# Tuning an antibody against a MarR family regulator

The surface this antibody Fv covers is helical, with exposed aromatic rings, small nonpolar side chains and several charged groups. It belongs to a MarR family transcriptional regulator from an unclassified Exiguobacterium.

Target sequence: MACRHKIAAYHNQQIKRANDFLKHWDLSHTNLEVLRCLHTTSCTSQKEIAERIQVTEGTISHGIKRLFDRQLITRQRKWKTNYLLLTEKGTAILQEVVPAYERFIKNNSPL

Starting design: VH: QVQLQESGPGLVKPSETLSLTCTVSGSSISNNAWHWVRQPPGKGLEGLGVIYGSGYTTYNSALMSRVTISKDNSKSQVSLKMSSLTAADTAVYYCARNDIGTEMDVWGQGTTVTVSS VL: DIQMTQSPSSLSASLGDRVTISCSASQGISILLNWYQQKPDGTVKLLIYYVDDLESGVPSRFSGSGSGTDYTLTISSLQPEDIATYYCQQSLGHPWTFGGGTKLEIK

Binder residues are marked heavy or light and numbered sequentially along each chain, not by an antibody scheme. At the start, the heavy chain follows the target from E88 to P99. The light chain covers target F21, H24, W25, A100, R103 and F104, and both chains meet target E96.

All structures are computed, and each effect on binding reflects how a predictive model rates the interface, with nothing measured. Each variant is made from and compared with the best design so far, the incumbent.

## Heavy G55Y, heavy G101S and light D53E

What happens when two glycines gain side chains and an aspartate lengthens?

Prediction: The variant scores far below the incumbent. Beforehand, heavy G55 grazes target E88, heavy G101 shares a backbone hydrogen bond with target Q95, and light D53 forms a salt bridge with target R103. The variant cannot be placed reliably, and no single replacement can be blamed.

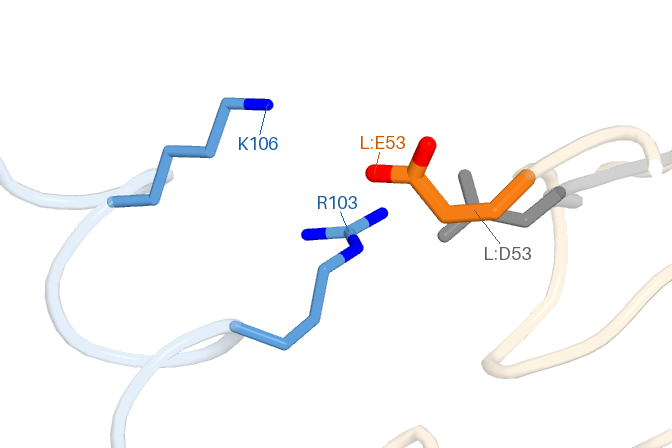
Light D53E near target R103 and K106, with the old side chain gray, the new one orange and target residues blue. These views use one predicted model apiece and draw its polar contacts as dashes; the discussion ignores those that don't recur across predictions.

## Light S30D

Does an acid suit this CDR-L1 position?

Prediction: The calculation favors it, and light S30D is carried forward. Aspartate rests against target F21 as serine does, while heavy N98 loses its backbone hydrogen bond to target Q95. These contacts do not explain the gain.

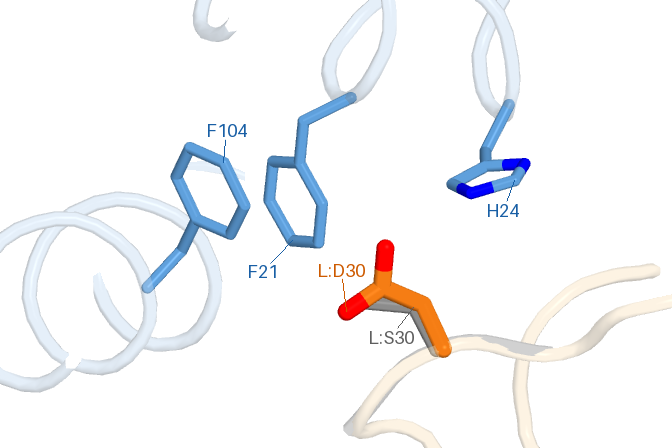
Light S30D beside target F21, H24 and F104.

## Heavy Y56R and light I31V

Can arginine stand in for tyrosine while an isoleucine shrinks to valine?

Prediction: The modelled interaction gets much weaker. In the incumbent, heavy Y56 lies across target E88, K89 and A92, and light I31 nestles among target F21, R103 and F104. No dependable pose emerges for the variant, but either replacement could remove useful nonpolar surface.

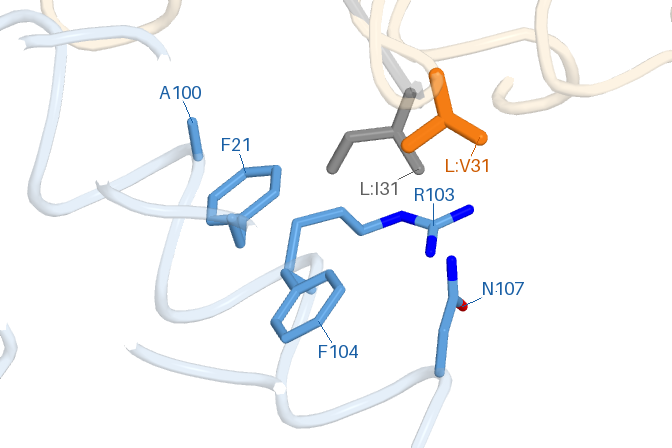
Light I31V overlaid on the earlier pose, near target F21, R103 and F104.

## Heavy A33T, heavy Y56D and light Y50G

What follows from enlarging an alanine and replacing a tyrosine in each chain?

Prediction: The predicted effect is strongly negative. Heavy A33 only brushes target Q95, but heavy Y56 covers a helical patch, and light Y50 leans on target A100 and R103 while hydrogen bonding to the A100 backbone. The new contacts are uncertain, though losing both rings plausibly costs packing.

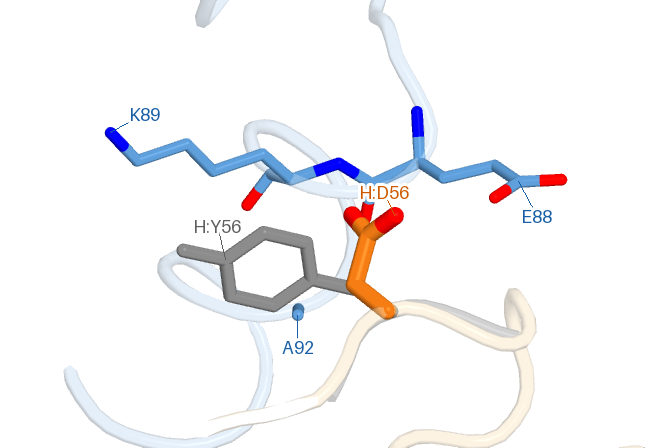
Heavy Y56D overlaid on the earlier pose, near target E88, K89 and A92.

## Heavy D99E and heavy I100Y

How does CDR-H3 fare with a longer acid and an aromatic ring?

Prediction: This variant scores above the incumbent and takes its place. Heavy E99, like the aspartate, scarcely reaches target Q95. Heavy Y100 takes over the contact with target P99, and heavy N98 regains its backbone bond to target Q95. Aromatic rings often stack well on proline, which may help, although neither replacement is tested alone.

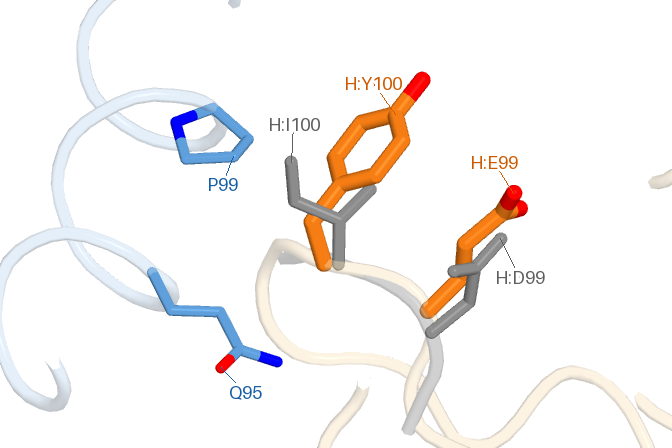
Heavy I100Y and D99E with target Q95 and P99.

## Heavy Y52I and heavy S54L

What if two hydroxyl-bearing residues in CDR-H2 become aliphatic?

Prediction: The calculation strongly disfavors the pair. Heavy I52 still touches target A92 but loses tyrosine's packing and hydrogen bond with target E96. Heavy L54 stays against target E88, without serine's bond to that backbone or its contact with target T91. Either loss could matter.

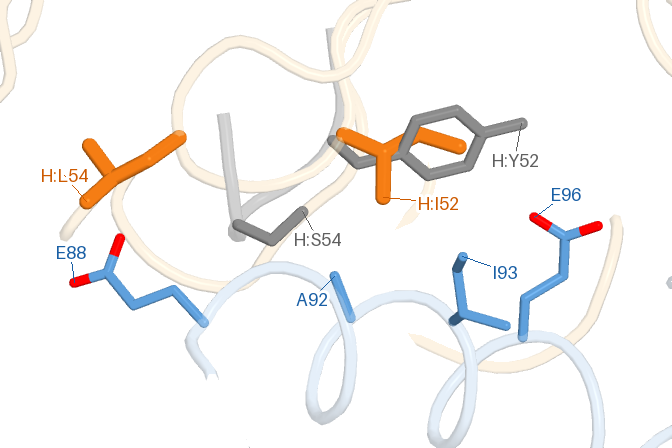
Heavy Y52I and S54L near target E88, A92 and E96, with the old binder overlaid on the new pose.

## Heavy G101D

How does aspartate compare with glycine in CDR-H3?

Prediction: It scores far below the incumbent. Heavy G101 sits close enough to bond backbone to backbone with target Q95, whereas the variant has no trustworthy placement. A side chain may crowd this approach, and an acid may also repel target E96.

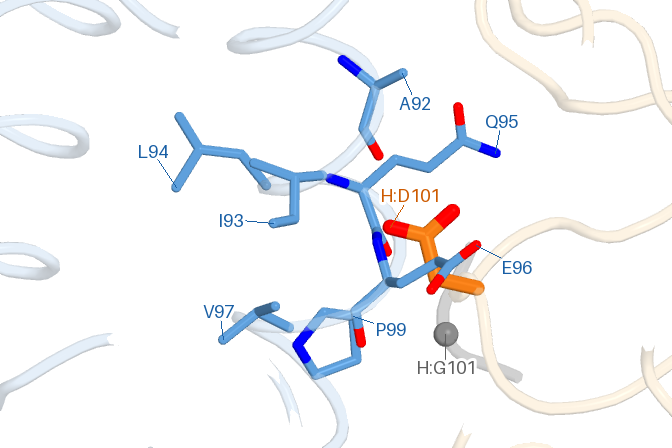
Heavy G101D overlaid on the earlier pose, near target Q95, E96 and P99.

## Heavy Y56G

What does removing this side chain do by itself?

Prediction: The modelled interaction becomes far weaker. Glycine has nothing to lay over target E88, K89 and A92, and the model finds no convincing complex. This isolated replacement suggests that tyrosine's packing matters, though added loop flexibility could contribute.

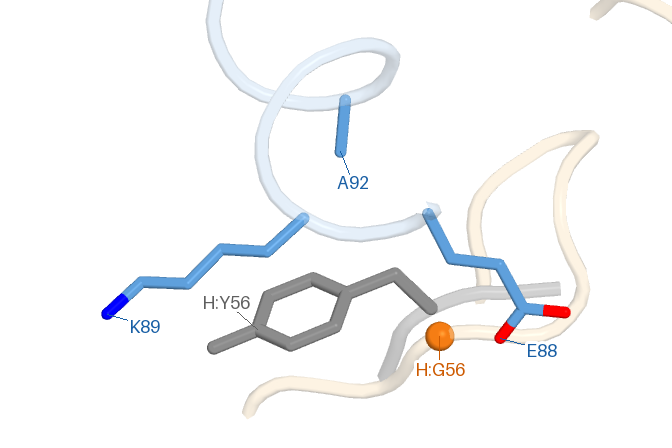
Heavy Y56G overlaid on the earlier pose, beside target E88, K89 and A92.

## Heavy Y52Q

Can a flexible amide do this tyrosine's job?

Prediction: Glutamine is strongly disfavored. It keeps the contact with target A92 and a hydrogen bond to target E96, but no longer packs against that glutamate. Light W96 also loses contact with target E96, and heavy N98 its bond to target Q95. Hydrogen bonding apparently cannot substitute for the ring.

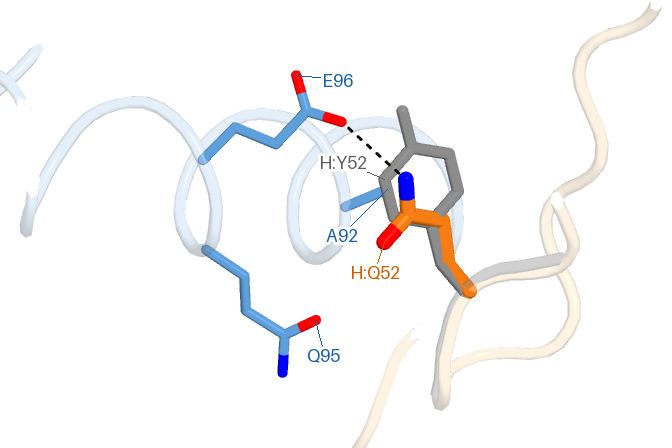
Heavy Y52Q with target A92, Q95 and E96.

## Heavy Y52N

Does a shorter amide behave differently?

Prediction: Asparagine also scores far below the incumbent. Its contacts cannot be assigned with confidence, but it is probably too small to span target A92 and E96 as tyrosine does.

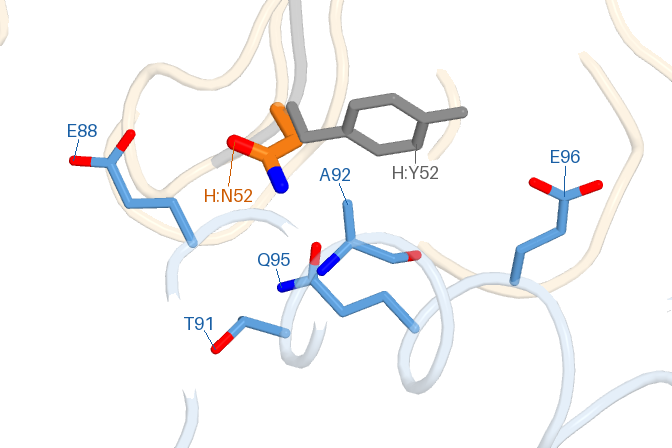
Heavy Y52N near target A92, Q95 and E96.

## Heavy Y52D and light L32D

What comes of adding an aspartate to each chain?

Prediction: The predicted effect is large and negative. The variant gives up the ring on target A92 and E96 and the leucine on target W25, and yields no reliable pose. Placing acids beside a glutamate and a tryptophan could bring repulsion and a cost for shedding water.

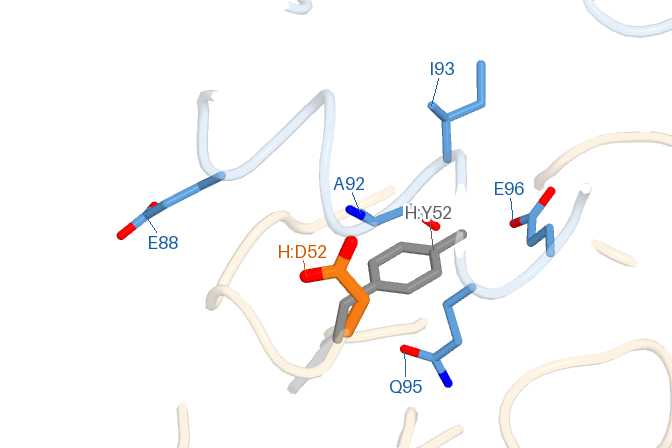
Heavy Y52D overlaid on the earlier pose, near target E88, A92 and E96.

## Heavy A33Q, heavy G55Y and heavy N98L

How does the interface respond to one replacement in each heavy loop?

Prediction: The modelled interaction gets weaker. Two formerly marginal positions engage: heavy Q33 hydrogen bonds to target E96 and the A92 backbone, and heavy Y55 meets target K89. However, heavy L98 loses the bond to target Q95, heavy Y52 shifts from target E96 toward E88 and T91, and heavy S54 loses its bond to target E88. The new contacts seem to displace more useful ones.

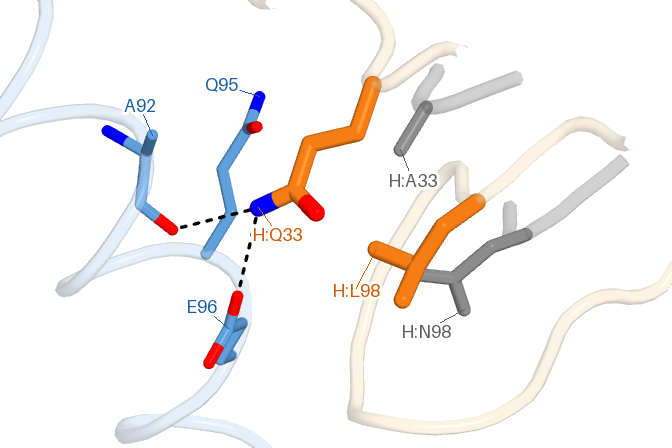
Heavy A33Q and N98L with target A92, Q95 and E96.

## Heavy Y52F

What happens when only the hydroxyl is removed?

Prediction: The predicted effect is about neutral, and the incumbent stays. Phenylalanine loses the hydrogen bond to target E96 but still lies against target A92 and E96. Together with the glutamine result, this points to the ring as the important feature.

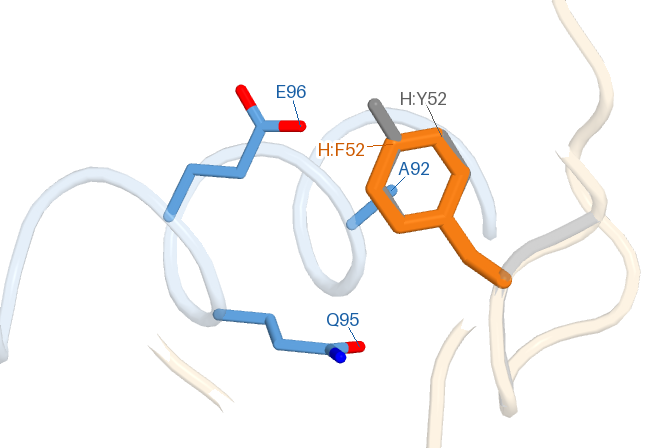
Heavy Y52F beside target A92, Q95 and E96.

## Heavy Y52F, heavy T58I and heavy T102R

How does that phenylalanine fare alongside two threonine replacements?

Prediction: The calculation favors the trio, and all three are carried forward. Heavy F52 keeps the ring contacts, heavy position 58 has no lasting target contact before or after, and heavy R102 gives up threonine's contact with target E96. Heavy N98 and G101 lose their bonds to target Q95, and light W96 leaves target E96. Since heavy Y52F alone is neutral, one or both threonine replacements probably contribute, but the contacts do not show how.

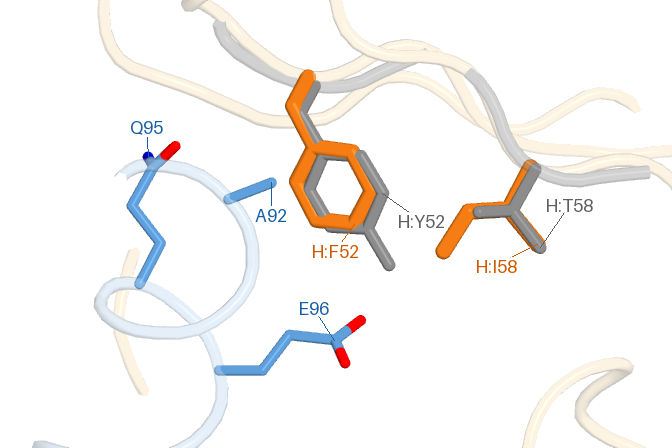
Heavy Y52F and T58I, with target A92, Q95 and E96.

## Heavy Y56W and heavy G101L

What does extra hydrophobic bulk do at these positions?

Prediction: The variant scores far below the incumbent, and its binding mode is unresolved. Tryptophan may fit tyrosine's patch on target E88, K89 and A92 poorly, or leucine may crowd the spot where heavy G101 now skims target P99.

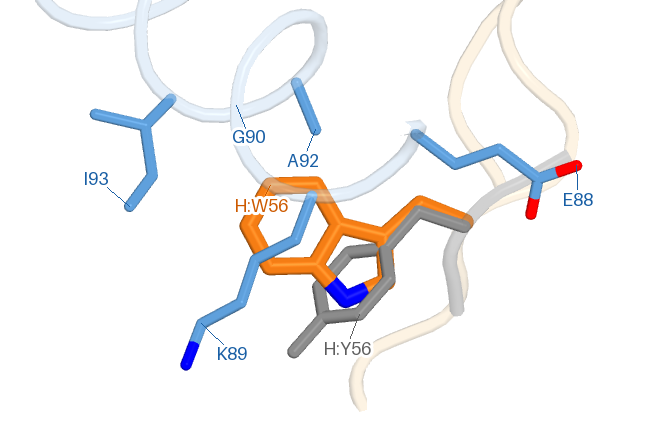
Heavy Y56W overlaid on the earlier pose, near target E88, K89 and A92.

## Heavy S54Q, light D30E and light L92F

What if three contacting side chains each grow?

Prediction: The modelled interaction weakens sharply. Heavy Q54 keeps serine's packing but loses its bond to the target E88 backbone. Light E30 remains on target F21, and light F92 stays on target H24, adding a backbone hydrogen bond. Despite some other gains, light I31 parts from target F21 and F104, and light Y50 loses its bond to target A100. The larger residues may disturb how the antibody sits.

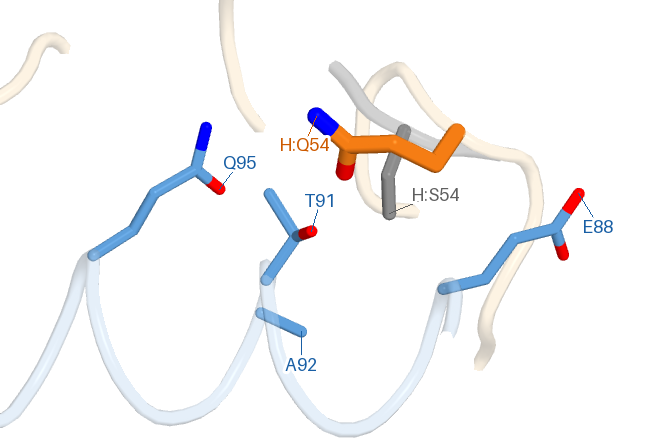
Heavy S54Q near target E88, T91 and A92.

## Heavy E103Y

How does trading a CDR-H3 acid for tyrosine turn out?

Prediction: It is strongly disfavored by the calculation. Neither side chain makes a stable target contact. Heavy R102 gains contacts with target W25 and E96, while light I31 loses target F21 and light Y50 loses target A100. The effect is probably indirect, perhaps through a reshaped loop.

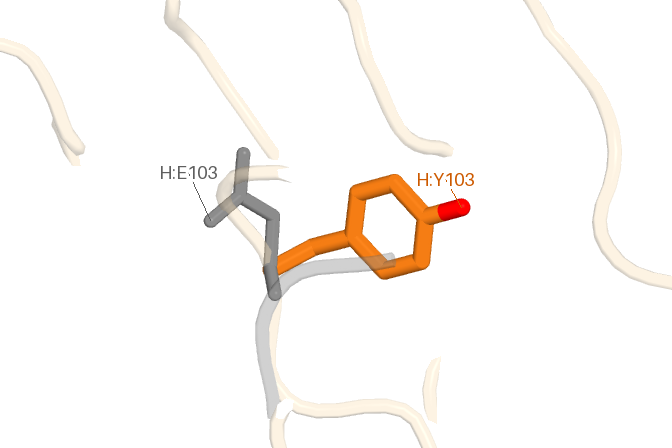
Heavy E103Y, with no target residue close enough to be drawn.

## The resulting design and the target's preferences

The overall best design carries light S30D and heavy Y52F, T58I, D99E, I100Y and T102R. It scores far above the start, and its interface is predicted with moderate confidence.

Final design: VH: QVQLQESGPGLVKPSETLSLTCTVSGSSISNNAWHWVRQPPGKGLEGLGVIFGSGYTIYNSALMSRVTISKDNSKSQVSLKMSSLTAADTAVYYCARNEYGREMDVWGQGTTVTVSS VL: DIQMTQSPSSLSASLGDRVTISCSASQGIDILLNWYQQKPDGTVKLLIYYVDDLESGVPSRFSGSGSGTDYTLTISSLQPEDIATYYCQQSLGHPWTFGGGTKLEIK

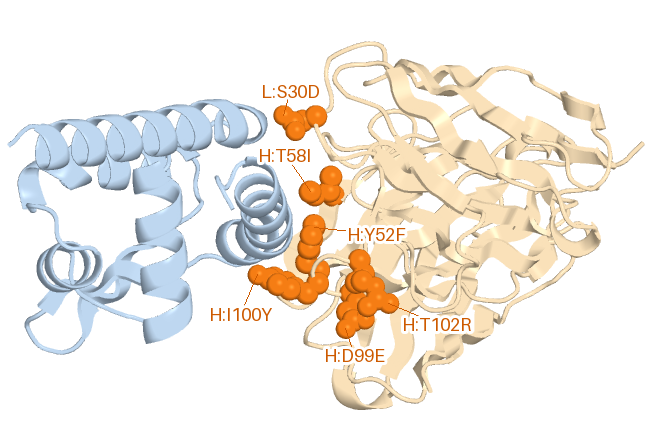
The whole final complex, with the target pale blue, the binder pale orange and side chains that differ from the start as orange spheres.

On the heavy chain, the predictions favor an aromatic ring at position 52 against target A92 and E96, with the hydroxyl optional, and tyrosine at 56 across target E88, K89 and A92. Evidence from combined replacements also supports a small hydrogen bond donor at heavy 54 for the target E88 backbone, and heavy Y100, which finally rests on target Q95, V98 and P99.

On the light chain, the calculation prefers aspartate to serine at position 30. The favored design keeps nonpolar light I31, L32 and L92 against target F21, F104, W25 and H24. Light Y50 lies on target A100 and R103, light D52 and D53 form salt bridges with that arginine, and light H94 hydrogen bonds to target E96. None of these retained residues is tested alone.

The predictions argue against removing the rings at heavy 52 and 56, putting aspartate or perhaps any side chain at heavy G101, and replacing heavy E103 with tyrosine. Variants that gain contacts while dislodging heavy 52, light I31 or light Y50 are also disfavored, so judge each new contact together with what it displaces.